# Side-chain changes in a minibinder against phosphopantetheine–protein transferase

The target was a phosphopantetheine–protein transferase from Pseudomonadota.

Target sequence: MKVVSLIAQKGGVGKTTLSTCLAVQAVQDGKRVLVVDLDPQATASFWSDIRKKPDDPAVMSIQPVRLPAVLKAAEDAGTDIVIIDGAAVSKEVAYSAAEVADLVLIPFKAAVFDINSVAQTVQTVKQVGSKFALVLTFVPPQGKETDEAMGIAEQLGSNFCPVLIGNRKAYFRAQSTGLAVQEFEPDGKAADEINALYTYMADQLAVRTKGKGNARKLA

Starting binder sequence: MSEAEEARALLEQVLDALQRLMDSGGSEAEAREIFREYFALVREMKARLRRLAGDEQALVDQVLFVERVFREEMEEAGFTEADFEDR

Co-folded model of the target and the binder:
């Protein structure tokens, strides 16, 4: 069983969007998947309710103190991948979500994100010793964000996911209907981004996929 | 346009507002304006959905989902619903 935690200082759609899309991609890849929703607003759990497909993926809203028991039960049930949606507003929740993770994905947006808050999350994950990667989300269509993202990742320890997640209404339209973006628009750019992100995630976890994804890009 | 078509058009405007919020350069004044617009749109959508009396459960679910998203963004920005109740 592999555990992926999405941890961000600022709440928002980016974490739940990625959590649900990655979970659906993993299910389509033949994995048994659990989404653990730590967000007090339970946005991923509400998405699951409107999706009306129980166990595809399974979604649980829990308090962070229950993480060890839920993960043990998931392992005993034969779960392949657990995705923790960590809309953590506290360092304790971020620490707990990182501590149990085989990979931490840290979505961020360079503009209004408090760069110091992103750095604090990275420090928490480094103190735990968990593998992590920064994921740039809500990227405008212009190419300057790649260079800025590389600069930020380098300053924060150079663990940068090369996949950029665009600011696309397709993500929100899909979620609002209980779909992942690759179900809503399978041939769209958002679906391509999620497929690339899932391939990156699976590679970092040493999880086999039905198709080969790119390893970390060099150029 | 039918009530459902009007409500769907308003929902599209809410999604446009969300996209602009995510494009943010960080201005508190810009965020406040987007949230004011959001509350006006949602008020109008809810009025139309009440007249539909459950004929459009999928549209109701979409509005409830979007409200969760905006609530999270609003709280992160340091606003509350009370900041916009007189508008």
């Amino acid at each position: 069983m592999k555990v992926v935690s999405l941890i961000a200082q600022k709440g928002g759609v980016g974490k739940t969007t990625l959590s649900t899309c990655l979970a659906v991609q993993a299910v389509q890849d033949g994995k048994r998947v659990l989404v653990v929703d730590l967000d007090p607003q339970a946005t991923a759990s509400f998405w699951s309710d409107i999706r009306k497909k129980p166990d595809d993926p399974a979604v649980m809203s829990i308090q962070p103190v229950r993480l060890p028991a839920v993960l043990k039960a998931a392992e005993d049930a034969g779960t392949d991948i657990v995705i923790i949606d960590g809309a953590a507003v506290s360092k304790e929740v971020a620490y707990s979500a990182a501590e149990v993770a085989d990979l931490v994905l840290i979505p961020f947006k360079a503009a209004v994100f408090d760069i110091n808050s992103v750095a604090q999350t990275v420090q928490t994950v480094k103190q735990v010793g968990s593998k992590f990667a920064l994921v740039l989300t809500f990227v405008p269509p212009q190419g300057k964000e790649t260079d800025e993202a590389m600069g930020i990742a380098e300053q924060l320890g150079s663990n940068f996911c090369p996949v950029l997640i665009g600011n696309r209404k397709a993500y929100f339209r899909a979620q609002s209907t209980g779909l992942a973006v690759q179900e809503f628009e399978p041939d769209g750019k958002a679906a391509d981004e999620i497929n690339a992100l899932y391939t990156y995630m699976a590679d970092q976890l040493a999880v086999r996929t039905k198709g080969k994804g790119n390893a970390r890009k060099l150029a | 346009m039918s009530e459902a078509e009007e409500a769907r058009a308003l929902l599209e405007q809410v999604l446009d507002a969300l996209q602009r919020l995510m494009d943010s350069g960080g201005s508190e004044a810009e965020a406040r304006e987007i949230f004011r617009e959001y509350f006006a749109l949602v008020r109008e959508m809810k009025a139309r959905l009440r007249r539909l009396a459950g004929d459009e459960q999928a549209l109701v679910d979409q509005v409830l989902f979007v409200e969760r998203v905006f609530r999270e963004e609003m709280e992160e920005a340091g606003f509350t619903e009370a900041d916009f109740e007189d508008r």

Every structure and every effect on binding described here was predicted by computer, not measured.

## L15Y

The first change put tyrosine in place of L15, which sat on the binder's first helix and only grazed the target's K169, F172 and R173. Computed binding went up, and the variant became the current lead. Y15 settled against those residues and reached the target's S176 with a hydrogen bond, while the binder's Q62 lost its own bond to that serine. The ring probably covered a surface that leucine had left underfilled.

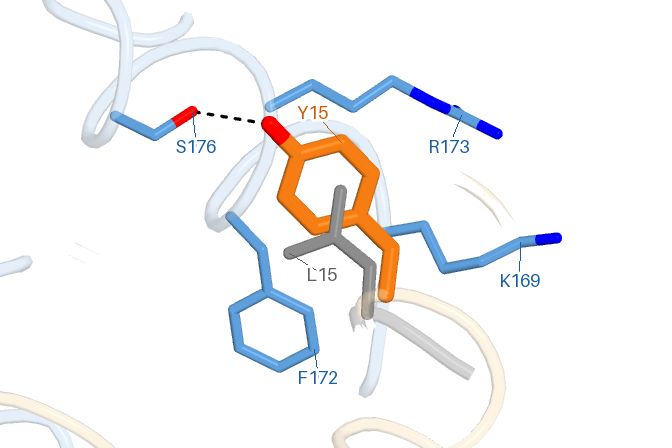
L15Y, with the old side chain in gray, the new one in orange and the target's K169, F172, R173 and S176 in blue. Here and below, any dashes link polar atoms that lie close in one sampled model; the text counts only contacts that most of the models share.

## D16E and E72P

D16 on helix 1, salt-bridged to the target's K169, became glutamate. E72 on helix 3, which touched the target's Q41 and lay near its like-charged D39, became proline. Computed binding fell sharply, and the binder could not be placed reliably. Proline lacks the backbone amide hydrogen that a helix uses, making it the likelier cause, but the changes were not separated.

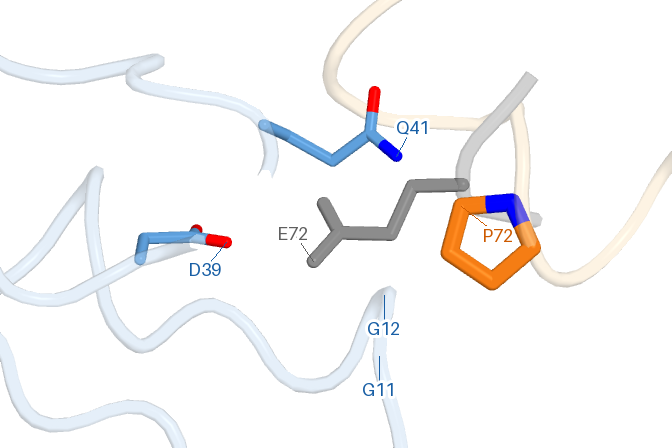
E72P beside the target's G11, G12, D39 and Q41.

## D61N and F65Y

On helix 3, D61 had rested against the target's I50, and F65 against its T43, F46, W47, Q175 and S176. With asparagine and tyrosine in their places, computed binding rose, and both changes joined L15Y in the current lead.

The new residues kept these contacts, and Y65 added a hydrogen bond to the target's Q175. Elsewhere, the binder's M22 and V69 met the target's V13, and its E76 formed a salt bridge with the target's K109, though its E73 left the target's G12. Tyrosine may suit a site that is both aromatic and polar, and a neutral amide may sit more easily beside isoleucine than a charge does. Neither change could be credited alone.

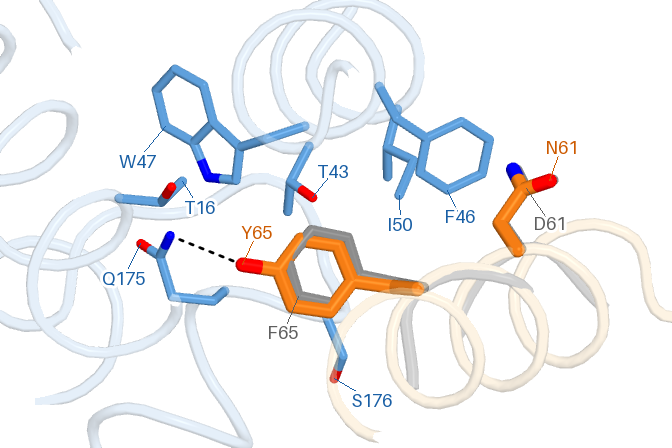
F65Y and D61N with the target's T16, T43, F46, W47, I50, Q175 and S176.

## E12Q

Glutamine replaced the binder's E12, whose carboxylate had paired with the target's R173 from helix 1. Computed binding went down steeply. Q12 hardly reached the arginine, and the bridge from the binder's E76 to the target's K109 also disappeared. Since glutamine nearly matches glutamate in shape, the missing charge was the probable cause.

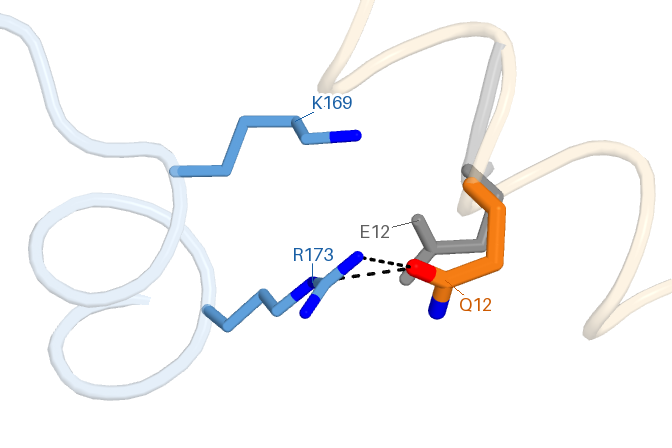
E12Q near the target's K169 and R173.

## Q19Y and V66H

Tyrosine replaced Q19 on helix 1, which had leaned on the target's K169 and hydrogen-bonded to its N167 through both backbone and side chain. Histidine replaced V66 on helix 3, at the fringe of the target's S176. The pair sent computed binding far down.

Y19 kept its backbone bond and touched N167 and K169, and H66 met S176. However, the side-chain bond to the N167 backbone was gone, as was the bond from the binder's D23 to N167. Added bulk apparently did not repay these polar losses, although either change could have done the damage.

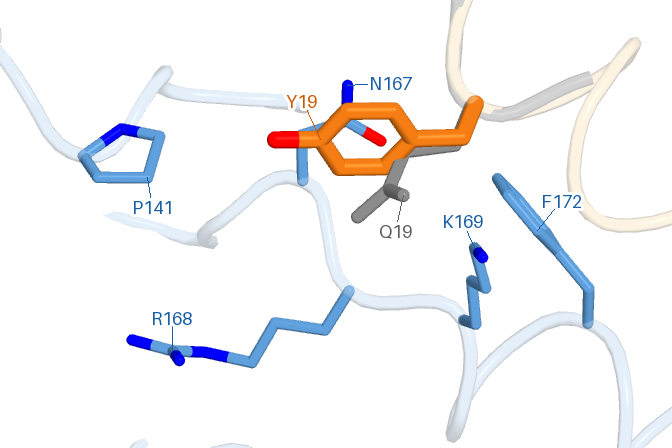
Q19Y among the target's P141, N167, R168, K169 and F172.

## E12G

The binder's E12, partner of the target's R173, was next reduced to glycine. A large drop in computed binding followed. The glycine made no lasting contact, and contacts along helix 3 were rearranged. Glycine can loosen a helix, but loss of the salt bridge would explain both this result and that of E12Q.

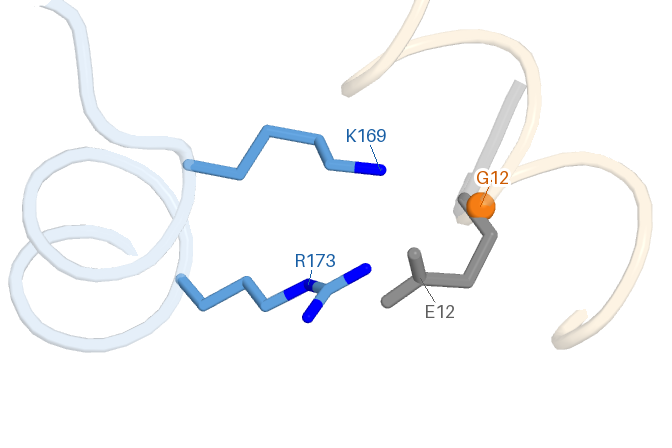
E12G with the target's K169 and R173.

## E12L and R68M

This variant exchanged the binder's E12, paired with the target's R173, for leucine, and R68 on helix 3, lying against the target's F46, for methionine. Computed binding dropped steeply, and no dependable binding arrangement emerged. Removing the charge at position 12 may have been enough, so the effect of methionine remained unknown.

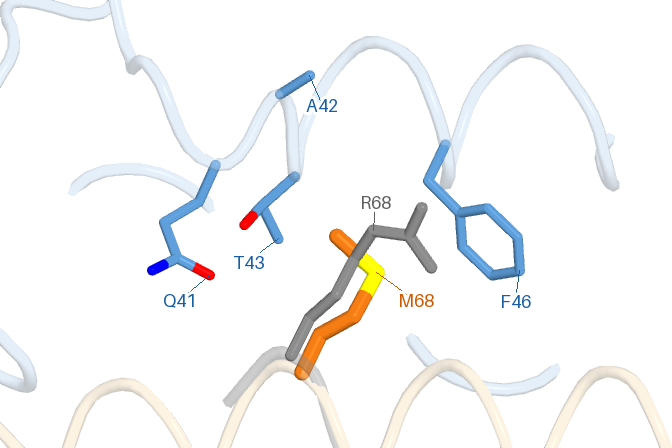
R68M beside the target's Q41, A42, T43 and F46.

## Y15W and R68W

Tryptophan replaced both Y15, which covered the target's K169, F172, R173 and S176, and R68, which lay on the target's F46. Computed binding went far down. W15 lost the K169 contact and the hydrogen bond to S176, while W68 touched the target's V13 and T43 instead of F46. The binder shifted, and the backbone of its Q19 let go of the target's N167. One or both rings were probably too large for the earlier fit.

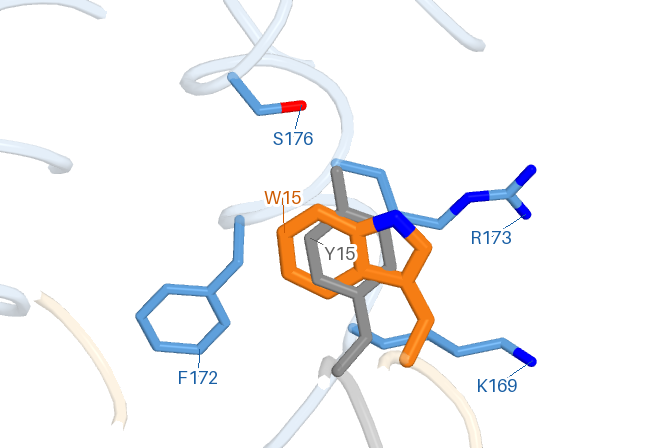
Y15W with the target's K169, F172, R173 and S176.

## R71H

R71 on helix 3, in contact with the target's Q41, became histidine. Computed binding was essentially unchanged, and the current lead kept arginine. H71 retained the contact and added a hydrogen bond to Q41. Such a bond may gain little if it merely replaces bonds to water.

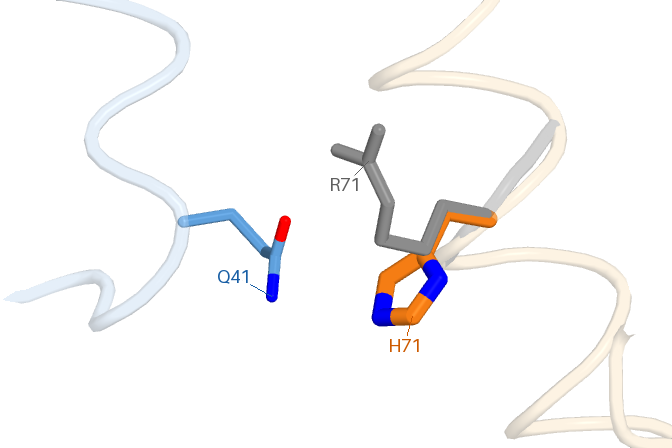
R71H next to the target's Q41.

## N61H and E73R

On helix 3, histidine replaced N61, a neighbour of the target's I50, and arginine replaced E73, which formed a salt bridge with the target's K109. Computed binding fell heavily, leaving the binder's position uncertain. Reversing the charge opposite a lysine was a plausible cause, though histidine may have contributed.

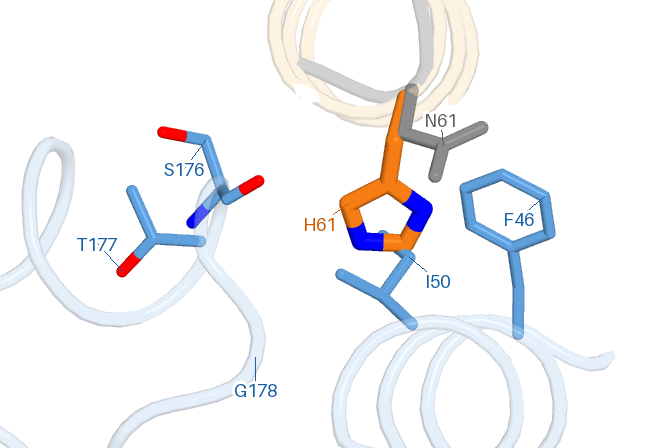
N61H, with the variant overlaid on the earlier design's pose, near the target's F46, I50, S176, T177 and G178.

## M22Q and E76L

M22 on helix 1, nestled against the target's V13, K109 and F138, became glutamine. E76 on helix 3 became leucine; it had touched the target's K10, bonded to the backbone of its G11 and G12, and paired with its K109. Computed binding went down.

Q22 hydrogen-bonded to K109 and touched the target's F138 and N167, but left V13. L76 kept only the K10 contact. A carboxylate suits the backbone amides of a glycine-rich loop as leucine cannot, yet the lost nonpolar contact at position 22 could also have mattered.

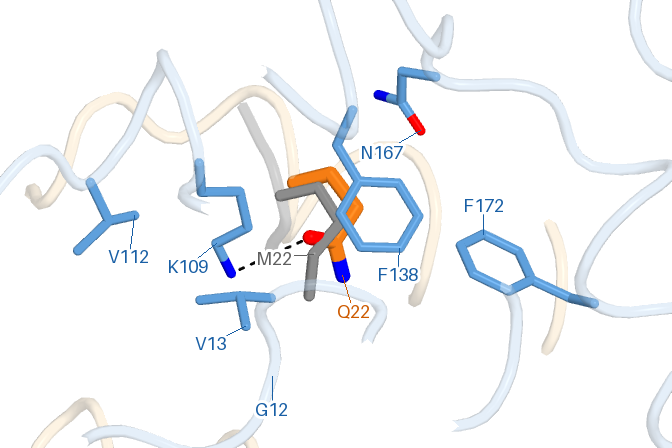
M22Q among the target's G12, V13, K109, V112, F138, N167 and F172.

## Q19E

Glutamate replaced the binder's Q19, which bonded to the target's N167 and lay along its K169. The change lowered computed binding. E19 kept its backbone bond and the K169 contact, but its side chain no longer bonded to the N167 backbone. Glutamine can donate a hydrogen bond to a carbonyl, whereas charged glutamate cannot, which probably explained the decline.

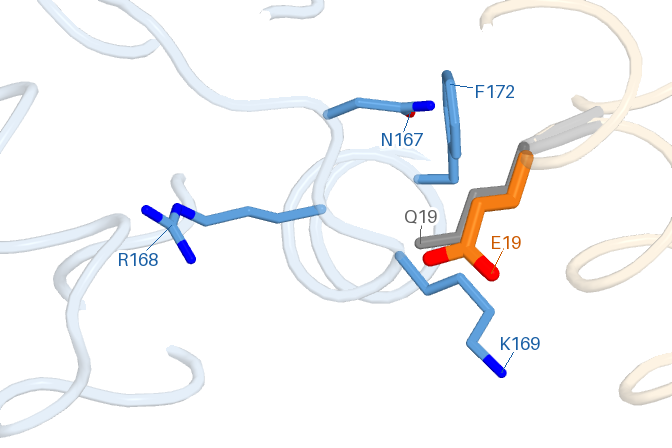
Q19E beside the target's N167, R168, K169 and F172.

## E73D

The binder's E73, paired with the target's K109, was shortened to aspartate. Computed binding went down sharply. D73 lost the salt bridge and only brushed the target's G11 and G12, while the binder's M22 parted from the target's V13 and K109. The charge was unchanged, so reach appeared to matter.

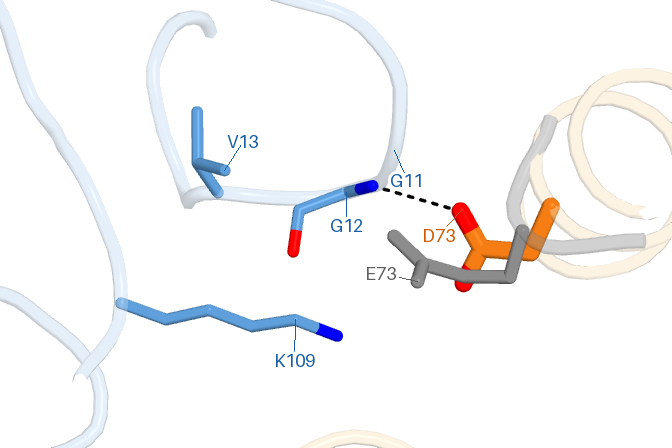
E73D with the target's G11, G12, V13 and K109.

## G25W and R68Y

G25, in a binder loop just within reach of the target's A111 and V112, became tryptophan, and R68, resting on the target's F46, became tyrosine. The result was a large fall in computed binding.

W25 met the target's A110, A111 and E145, and Y68 hydrogen-bonded to the target's D39 and T43. These gains did not explain the outcome. Position 68 had left F46, as it did with tryptophan, and the loop may have needed glycine's flexibility, but neither possibility was isolated.

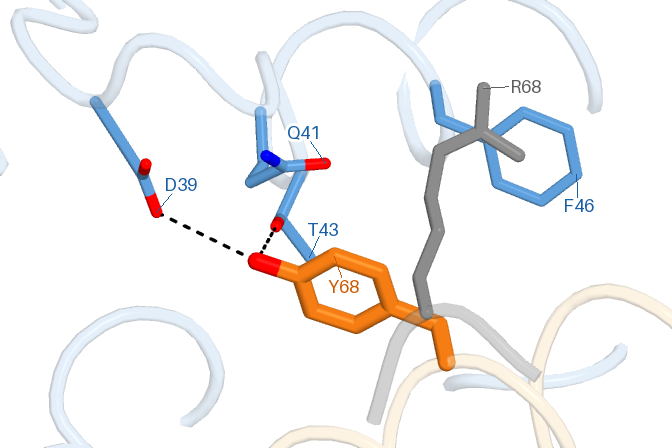
R68Y near the target's D39, Q41, T43 and F46.

## Q62L and E73W

Leucine replaced Q62 on helix 3, which lay against the target's S176 and T177, and tryptophan replaced E73 opposite the target's K109. Computed binding dropped far below that of the current lead, with no trustworthy placement of the binder. Loss of the salt bridge fitted the other results at position 73, although leucine might also have suited its polar neighbours poorly.

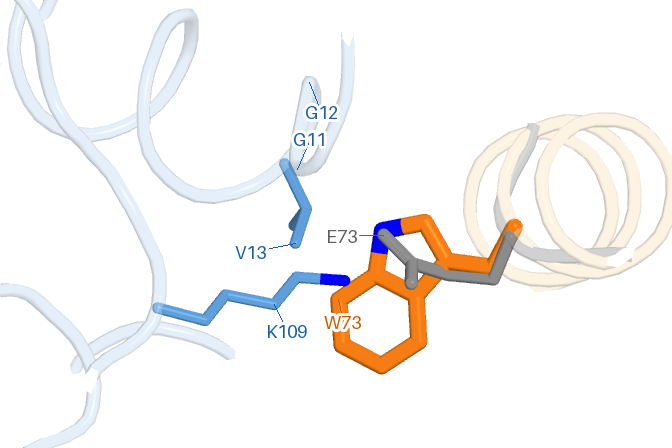
E73W, with the variant superimposed on the earlier design's pose, beside the target's G11, G12, V13 and K109.

## L21Q

L21 on helix 1, which only skimmed the target's V112, became glutamine. Computed binding declined. Q21 held no persistent contact, the binder's Y15 lay less closely against the target's S176, and its M22 traded the target's V13 and K109 for F172. Leucine may have helped indirectly, by holding helix 1 in position.

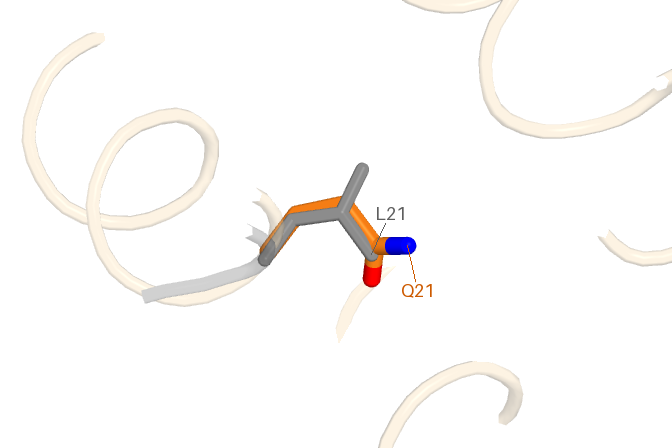
L21Q, with no target residue near enough to be drawn.

## E72S and E73K

Serine replaced the binder's E72, near the target's D39 and Q41, and lysine replaced E73, the partner of the target's K109. Computed binding moved down. S72 had no stable contact, and K73 touched the target's G12 while bringing its positive charge close to K109. Repulsion had probably replaced attraction. The fall was smaller than in the other variants at position 73, perhaps because serine relieved the repulsion from D39, but E72S was never tried alone.

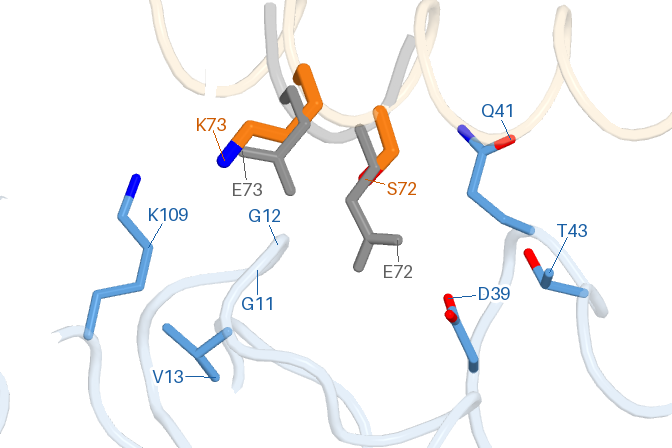
E73K and E72S with the target's G11, G12, V13, D39, Q41, T43 and K109.

## The final design: L15Y, D61N and F65Y

The best design overall carried L15Y, D61N and F65Y. Its computed binding was far above that of the starting binder, and its interface was predicted with confidence.

Final binder sequence: MSEAEEARALLEQVYDALQRLMDSGGSEAEAREIFREYFALVREMKARLRRLAGDEQALVNQVLYVERVFREEMEEAGFTEADFEDR

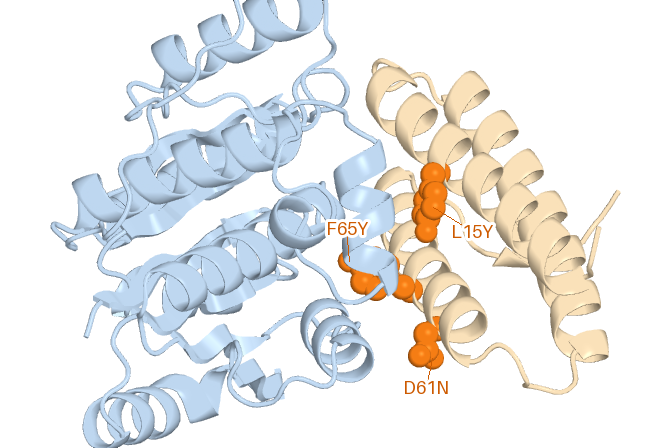
The whole final complex, with the target in pale blue, the binder in pale orange and the side chains changed by L15Y, D61N and F65Y as orange spheres.

## What this target wants from a binder

The predictions favored an interface carried by binder helices 1 and 3, with aromatic side chains that could also form hydrogen bonds. Tyrosine at 15, spanning the target's K169, F172, R173 and S176, was the clearest case. Tyrosine at 65, against the target's F46, W47 and Q175, was favored together with asparagine at 61.

They also favored polar groups of matching charge, length and bonding ability: glutamate at 12 for the target's R173, glutamate at 73 for its K109, and glutamine at 19 for the backbone of its N167. Leucine at 21 was preferred to glutamine despite little direct contact. Methionine at 22 and glutamate at 76 were supported only as a pair, while position 71 accepted either arginine or histidine.

The predictions argued against neutralizing binder position 12, shortening or reversing the acid at 73, and removing the amide at 19. Proline within helix 3, tryptophan at 15 or 25, and replacements of R68 appeared only in paired changes that lowered computed binding, so those cautions are less certain. New contacts alone were a poor guide: computed binding rose when they were added to an interface that kept its salt bridges and its hydrogen bonds to the target's N167.